Nanobody mutations at the lysine hairpin of glycine cleavage system H protein

A lysine at the tip of a hairpin, the lipoyl attachment point of the bacterial glycine cleavage system H protein, was the landmark of the target site. The strands beside it presented a cluster of acidic side chains among valines and aromatic rings. All structures and effects described here came from computation, and none was measured in an experiment.

Target sequence: MAKRPADARYLPTHEWGRLEKDGTVTVGITDFAVDQLNDLTFVDFRKEKGDKIEKGESFGEIESVKAVSDMYCPVSGTVLAVNSDVSANDFEALKKDAFGKGWLLKIKPSNPKELDSAKSLADYEKQLASEAH

Starting nanobody (VHH) sequence: QVQLVESGGALVQPGGSLRLSCAASGFISGIGNGRWYRQAPGKEREWVAGIRSYKNKKSYEDSVEGRFTISRDDARNTVYLQMNSLKPEDTAVYYCAANEARDKPISEVYWGQGTQVTVSS

Numbering is sequential along each chain and follows no antibody scheme. In the starting model, the binder's CDR3 paired backbone to backbone with the landmark Lys66 and with Val68 and Asp70 of the target. CDR1 and CDR2 faced the target's Asp44, Glu61 and Glu63, while framework aromatics covered its Thr41, Phe42 and Val65.

Round 1 tested V109I in CDR3, where the valine made a backbone hydrogen bond with target Lys66 and lay against Lys66 and Ala67. The mutation was predicted to improve binding and was carried forward. Isoleucine kept those contacts and also reached target Val68, probably filling a little more space while retaining the beta-branched shape that suits a strand.

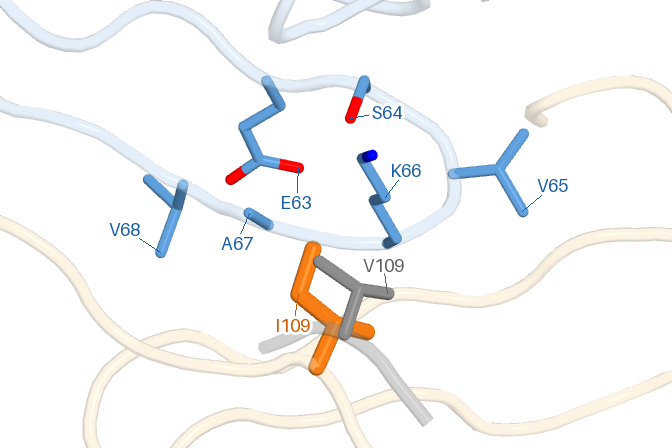
V109I beside target Lys66, Ala67 and Val68, with the old side chain in gray, the new one in orange and target residues in blue. Dashes in these pictures mark polar contacts in a single prediction; the text follows the consensus of the predictions, so the two can differ.

Round 2 introduced N33L in CDR1, replacing an asparagine that hydrogen-bonded to target Glu61. Predicted binding was far weaker than for the running best. The complex could not be modelled reliably, but a likely cause was that leucine offered no hydrogen bond to the neighboring carboxylate.

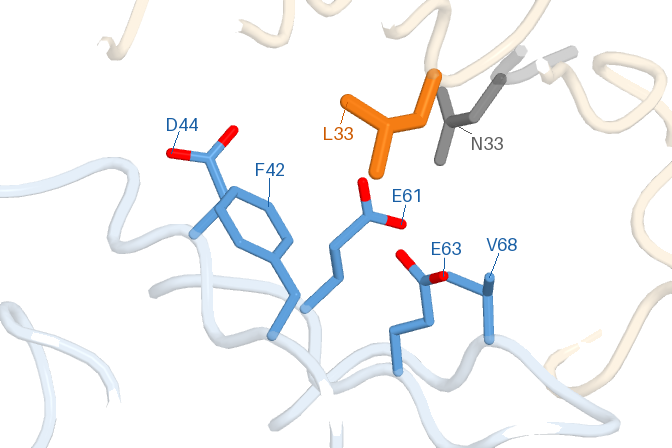
N33L with target Phe42, Asp44, Glu61 and Glu63.

In round 3, N33V exchanged the same partner of target Glu61 for a compact, branched residue. This was predicted to be strongly deleterious, and no dependable binding mode emerged. With two hydrophobic residues of different size faring alike, lost polarity seemed a better explanation than bulk.

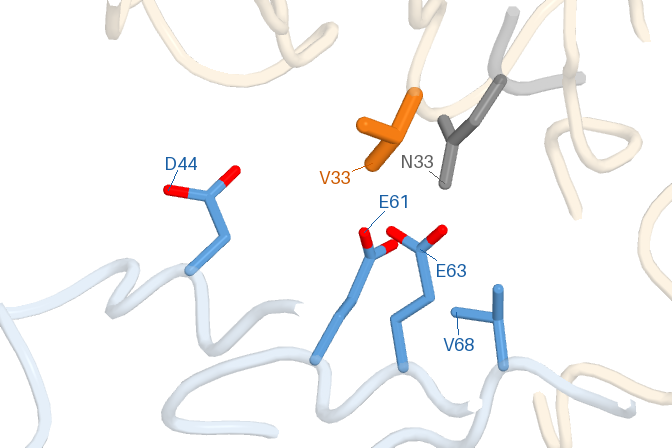
N33V near target Asp44, Glu61 and Glu63.

Round 4 made S107A in CDR3, at a serine that bonded to target Val68 through its backbone. The mutation was expected to enhance affinity and joined V109I in the running best. The backbone bond remained, while elsewhere binder Ile106 gained contact with target Ala67 and binder Arg52 lost its salt bridge to target Asp44. The hydroxyl was apparently dispensable, although these shifts did not clearly explain the gain.

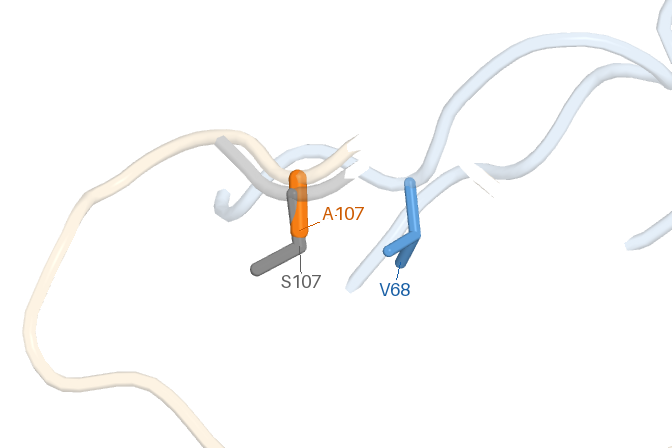
S107A opposite target Val68.

Round 5 tried I109W, at the isoleucine resting on target Lys66, Ala67 and Val68. It was predicted to impair binding severely. The variant had no trustworthy placement on the target, perhaps because an indole was too large to fit beside the paired backbones.

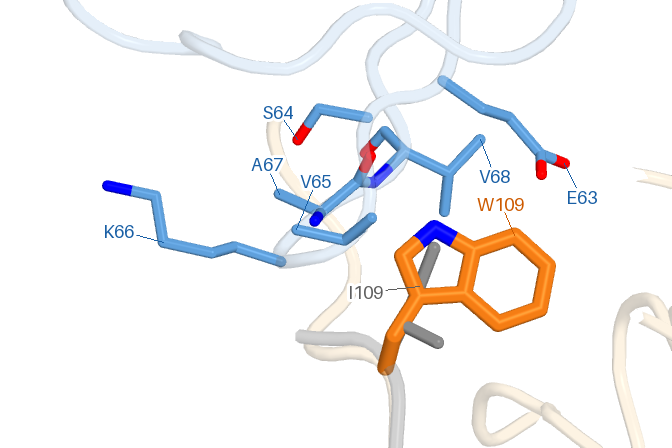
I109W laid onto the earlier design's pose, with target residues Glu63 to Val68.

In round 6, I109L replaced that isoleucine, with its contacts from target Lys66 to Val68, by its isomer. Predicted binding was much weaker. Leucine kept the backbone bond and touched target Glu63 and Ala67, but no longer packed against Lys66 or Val68. Binder Arg52 also left target Phe42 and traded its salt bridges with Glu61 and Glu63 for one with Asp44. Moving the branch point thus seemed to disturb both the local fit and the nearby charge network.

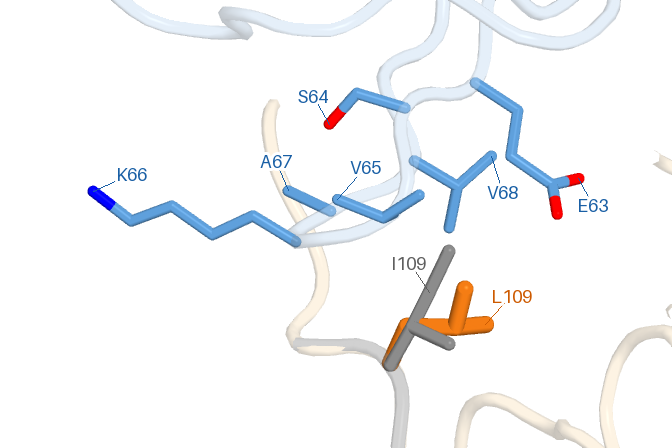
I109L alongside target Glu63, Lys66, Ala67 and Val68.

Round 7 brought R52Q to CDR2. In the running best, this arginine lay against target Phe42, Asp44 and Glu61 and formed salt bridges with Glu61 and Glu63. The mutation was expected to reduce affinity sharply. Its contacts could not be assigned with confidence, but the shorter, neutral glutamine presumably replaced neither the salt bridges nor the packing on the ring.

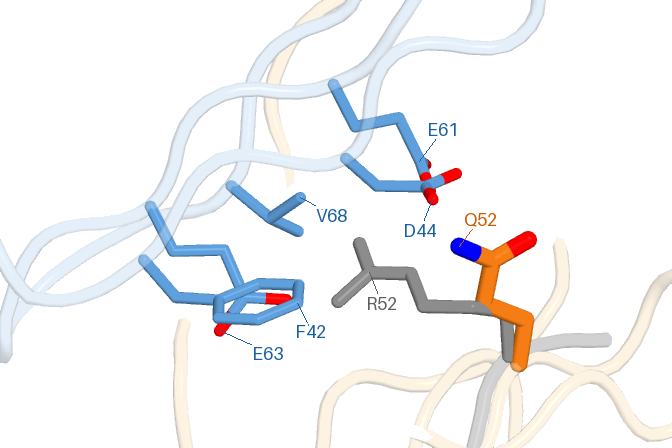
R52Q superimposed on the earlier design's pose, with target Phe42, Asp44, Glu61 and Glu63.

Round 8 tested I109F, again at the residue covering target Lys66, Ala67 and Val68. It was predicted to be highly deleterious, and the model settled on no credible complex. Together with tryptophan and leucine, this suggested a snug site suited to a small, beta-branched side chain.

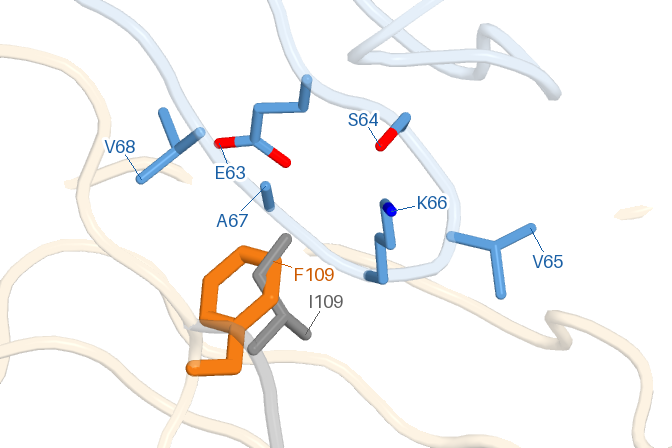
I109F next to target residues Glu63 to Val68.

Round 9 introduced K57I in CDR2, where the lysine lay against target Asp44, formed a salt bridge with it and hydrogen-bonded to the backbone of Phe45. Predicted binding was far weaker, with the binder's position left uncertain. Both polar interactions probably depended on the lysine's amino group, for which isoleucine had no equivalent.

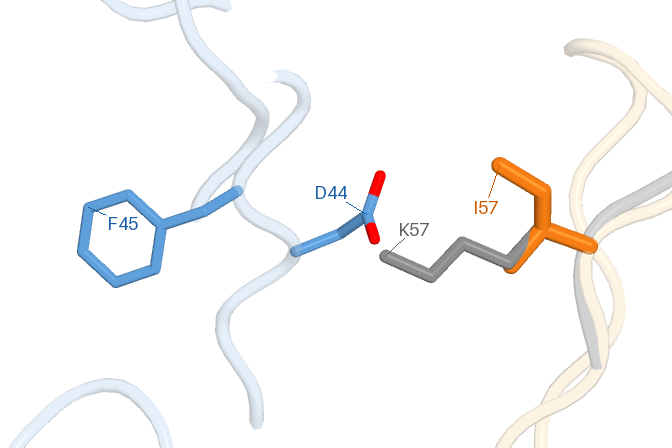
K57I placed on the earlier design's pose, with target Asp44 and Phe45.

In round 10, P105L changed a CDR3 proline that made a backbone hydrogen bond with target Asp70 and leaned on Tyr72. The mutation was predicted to impair binding. Leucine preserved both interactions, and added contact with target Thr13 and a backbone hydrogen bond to Ser69. The contacts therefore did not explain the loss, though accommodating a longer side chain may have strained the loop.

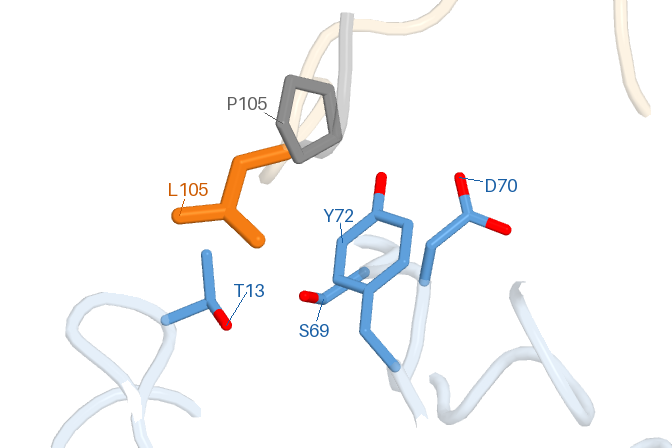
P105L among target Thr13, Ser69, Asp70 and Tyr72.

Round 11 made R52K, at the arginine that bridged target Glu61 and Glu63 and touched Phe42 and Asp44. It was expected to reduce affinity greatly. Lysine held on to Asp44 and Glu61 but missed Glu63 and Phe42, and binder Tyr37, Ile106 and Trp111 lost packing on target Thr41, Ser69 and Val65, respectively. A positive charge alone appeared unable to stand in for the broad, flat guanidinium group.

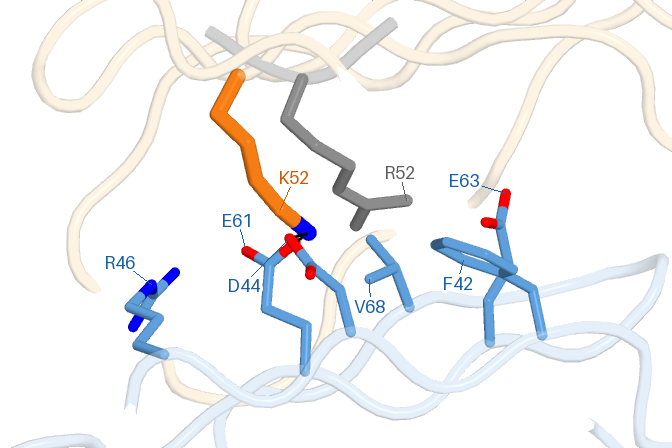
R52K with target Phe42, Asp44, Arg46, Glu61 and Glu63.

Round 12 tried P105G, removing the proline ring that rested on target Tyr72 next to the backbone bond with Asp70. Predicted binding was stronger, and the running best now carried V109I, S107A and P105G. Glycine retained that bond and made further hydrogen bonds from its backbone to Asp70 and Tyr72, while binder Lys57 lost its packing on target Asp44 but kept the salt bridge. A free amide with no side chain in the way plausibly let the loop settle closer to the target.

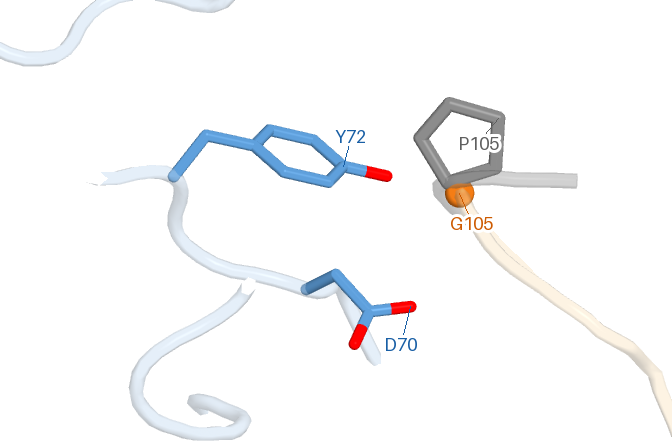
P105G beside target Asp70 and Tyr72.

In round 13, R52Y put an aromatic ring in place of the arginine contacting target Phe42, Asp44, Glu61 and Glu63. It was predicted to be deleterious. Tyrosine kept only the Phe42 contact, and binder Asn33 gained a hydrogen bond to Glu63. The missing salt bridges probably caused the loss, while the retained ring packing may explain why it was milder than those seen earlier with glutamine and lysine.

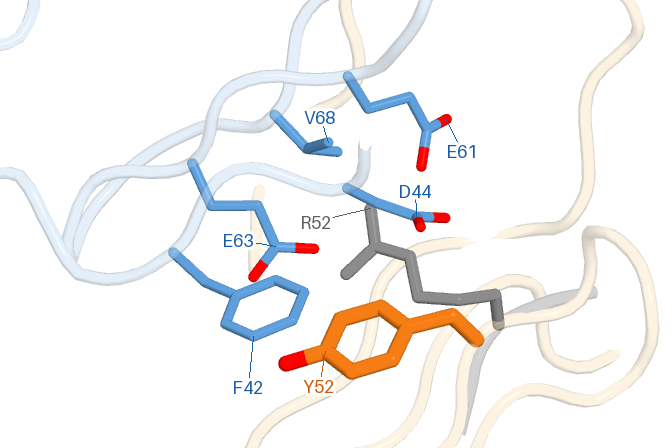
R52Y facing target Phe42, Asp44, Glu61 and Glu63.

Round 14 tested R102Q in CDR3, where the arginine formed salt bridges with target Glu61 and Asp70. The mutation was predicted to impair binding heavily. Glutamine found no lasting contact, and binder Gly105 lost its hydrogen bonds to target Asp70 and Tyr72. The arginine seemed both to complement the acidic surface and to hold this part of the loop in place.

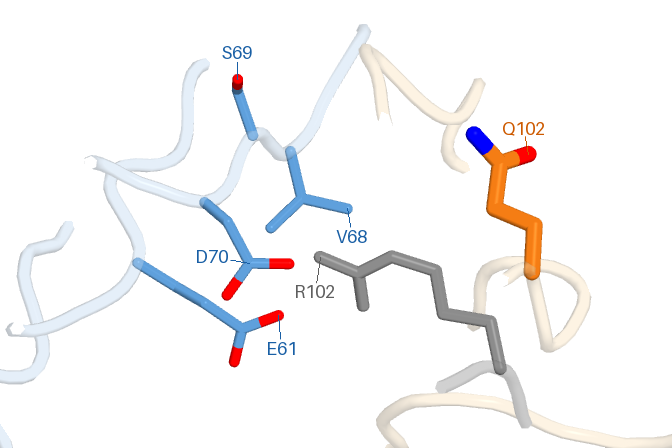
R102Q near target Glu61, Val68, Ser69 and Asp70.

Round 15 introduced K104G at a CDR3 lysine that only grazed target Asp70 and Tyr72. It was predicted to be neutral and was not kept. Glycine was just as peripheral, suggesting that a positive charge contributed little when it was merely near an acid without pairing with it.

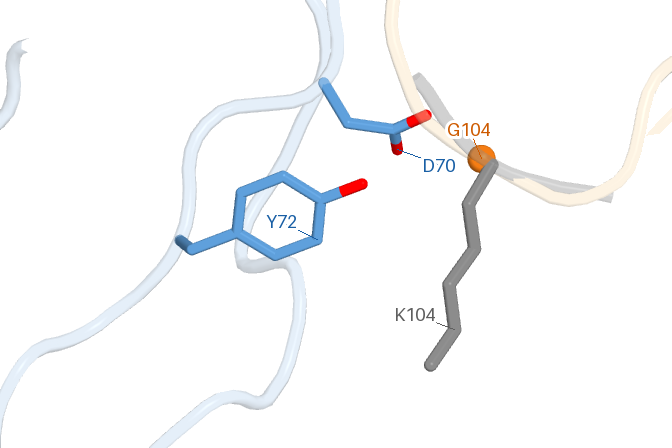
K104G with target Asp70 and Tyr72.

In round 16, E108D shortened a CDR3 glutamate in marginal contact with target Lys66. Predicted binding was essentially unchanged, and the running best retained glutamate. Aspartate brushed Lys66 and Ala67, so neither acid appeared to engage the target's lysine in earnest.

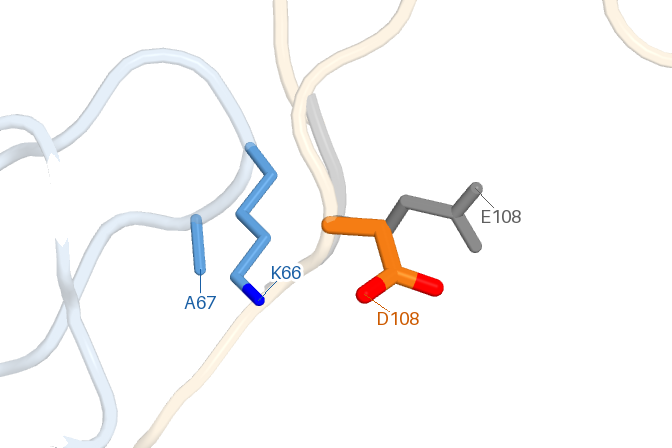
E108D beside target Lys66 and Ala67.

Round 17 repeated R52K, now in the binder carrying Gly105, where the arginine still touched target Phe42 and Asp44 and bridged Glu61 and Glu63. Predicted binding was much weaker. Lysine again reached only Asp44 and Glu61, implying that the altered CDR3 had not relieved the dependence on arginine.

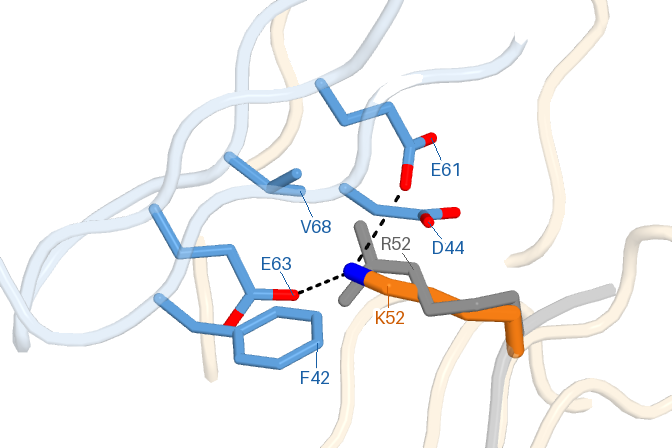
R52K among target Phe42, Asp44, Glu61, Glu63 and Val68.

Round 18 made G105E, at the glycine whose backbone bonded to target Asp70 and Tyr72. The mutation was expected to reduce affinity. Like leucine before it, glutamate lay against target Thr13 and Tyr72 and bonded through its backbone to Ser69 and Asp70, but it lacked glycine's additional hydrogen bonds. The resemblance pointed to side-chain bulk as the likely cause, although repulsion from Asp70 may have contributed.

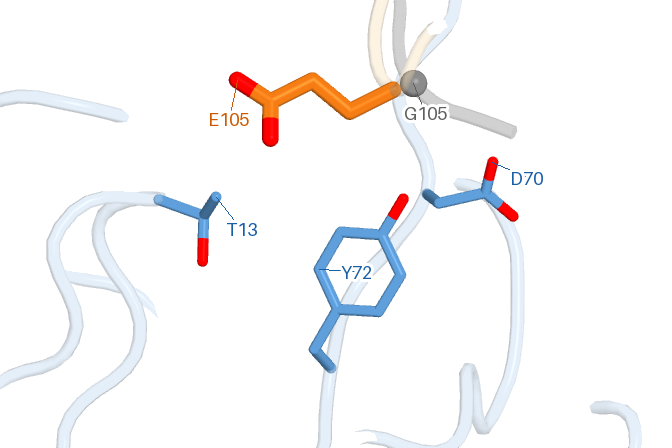
G105E with target Thr13, Asp70 and Tyr72.

The best design overall combined P105G, S107A and V109I, all in CDR3. Its interface was modelled with confidence, and its predicted binding was far stronger than that of the starting nanobody.

Final sequence: QVQLVESGGALVQPGGSLRLSCAASGFISGIGNGRWYRQAPGKEREWVAGIRSYKNKKSYEDSVEGRFTISRDDARNTVYLQMNSLKPEDTAVYYCAANEARDKGIAEIYWGQGTQVTVSS

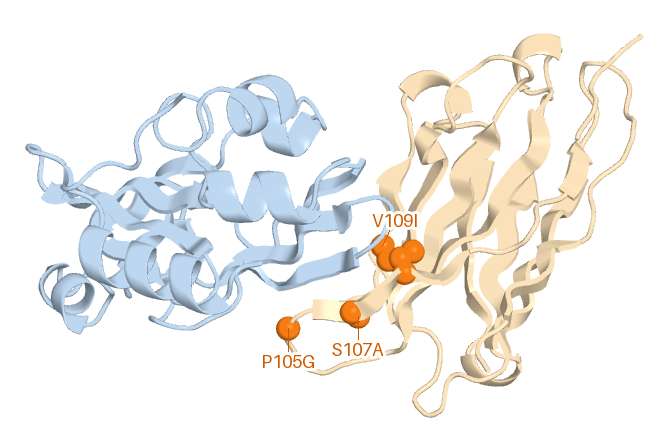
The whole final complex, with the target in pale blue, the binder in pale orange and the side chains that differ from the start as orange spheres.

Against this target, the predictions favored a CDR3 that ran closely along the backbone from Lys66 to Asp70. In the binder, that meant glycine at 105, alanine at 107 and beta-branched isoleucine at 109. They also favored specific partners for the target's acids: binder Arg52 for Glu61 and Glu63, Arg102 for Glu61 and Asp70, Lys57 for Asp44 and polar Asn33 for Glu61. Binder Tyr37, Trp47 and Trp111 covered target Thr41, Phe42 and Val65, but their importance was not tested, and binder positions 104 and 108 each tolerated the one mutation tried.

The binder changes to avoid, according to the predictions, were leucine or aromatic rings at 109, long side chains at 105, hydrophobic residues at 33 or 57, and the loss of either Arg102 or Arg52, for which even lysine was a poor substitute at position 52.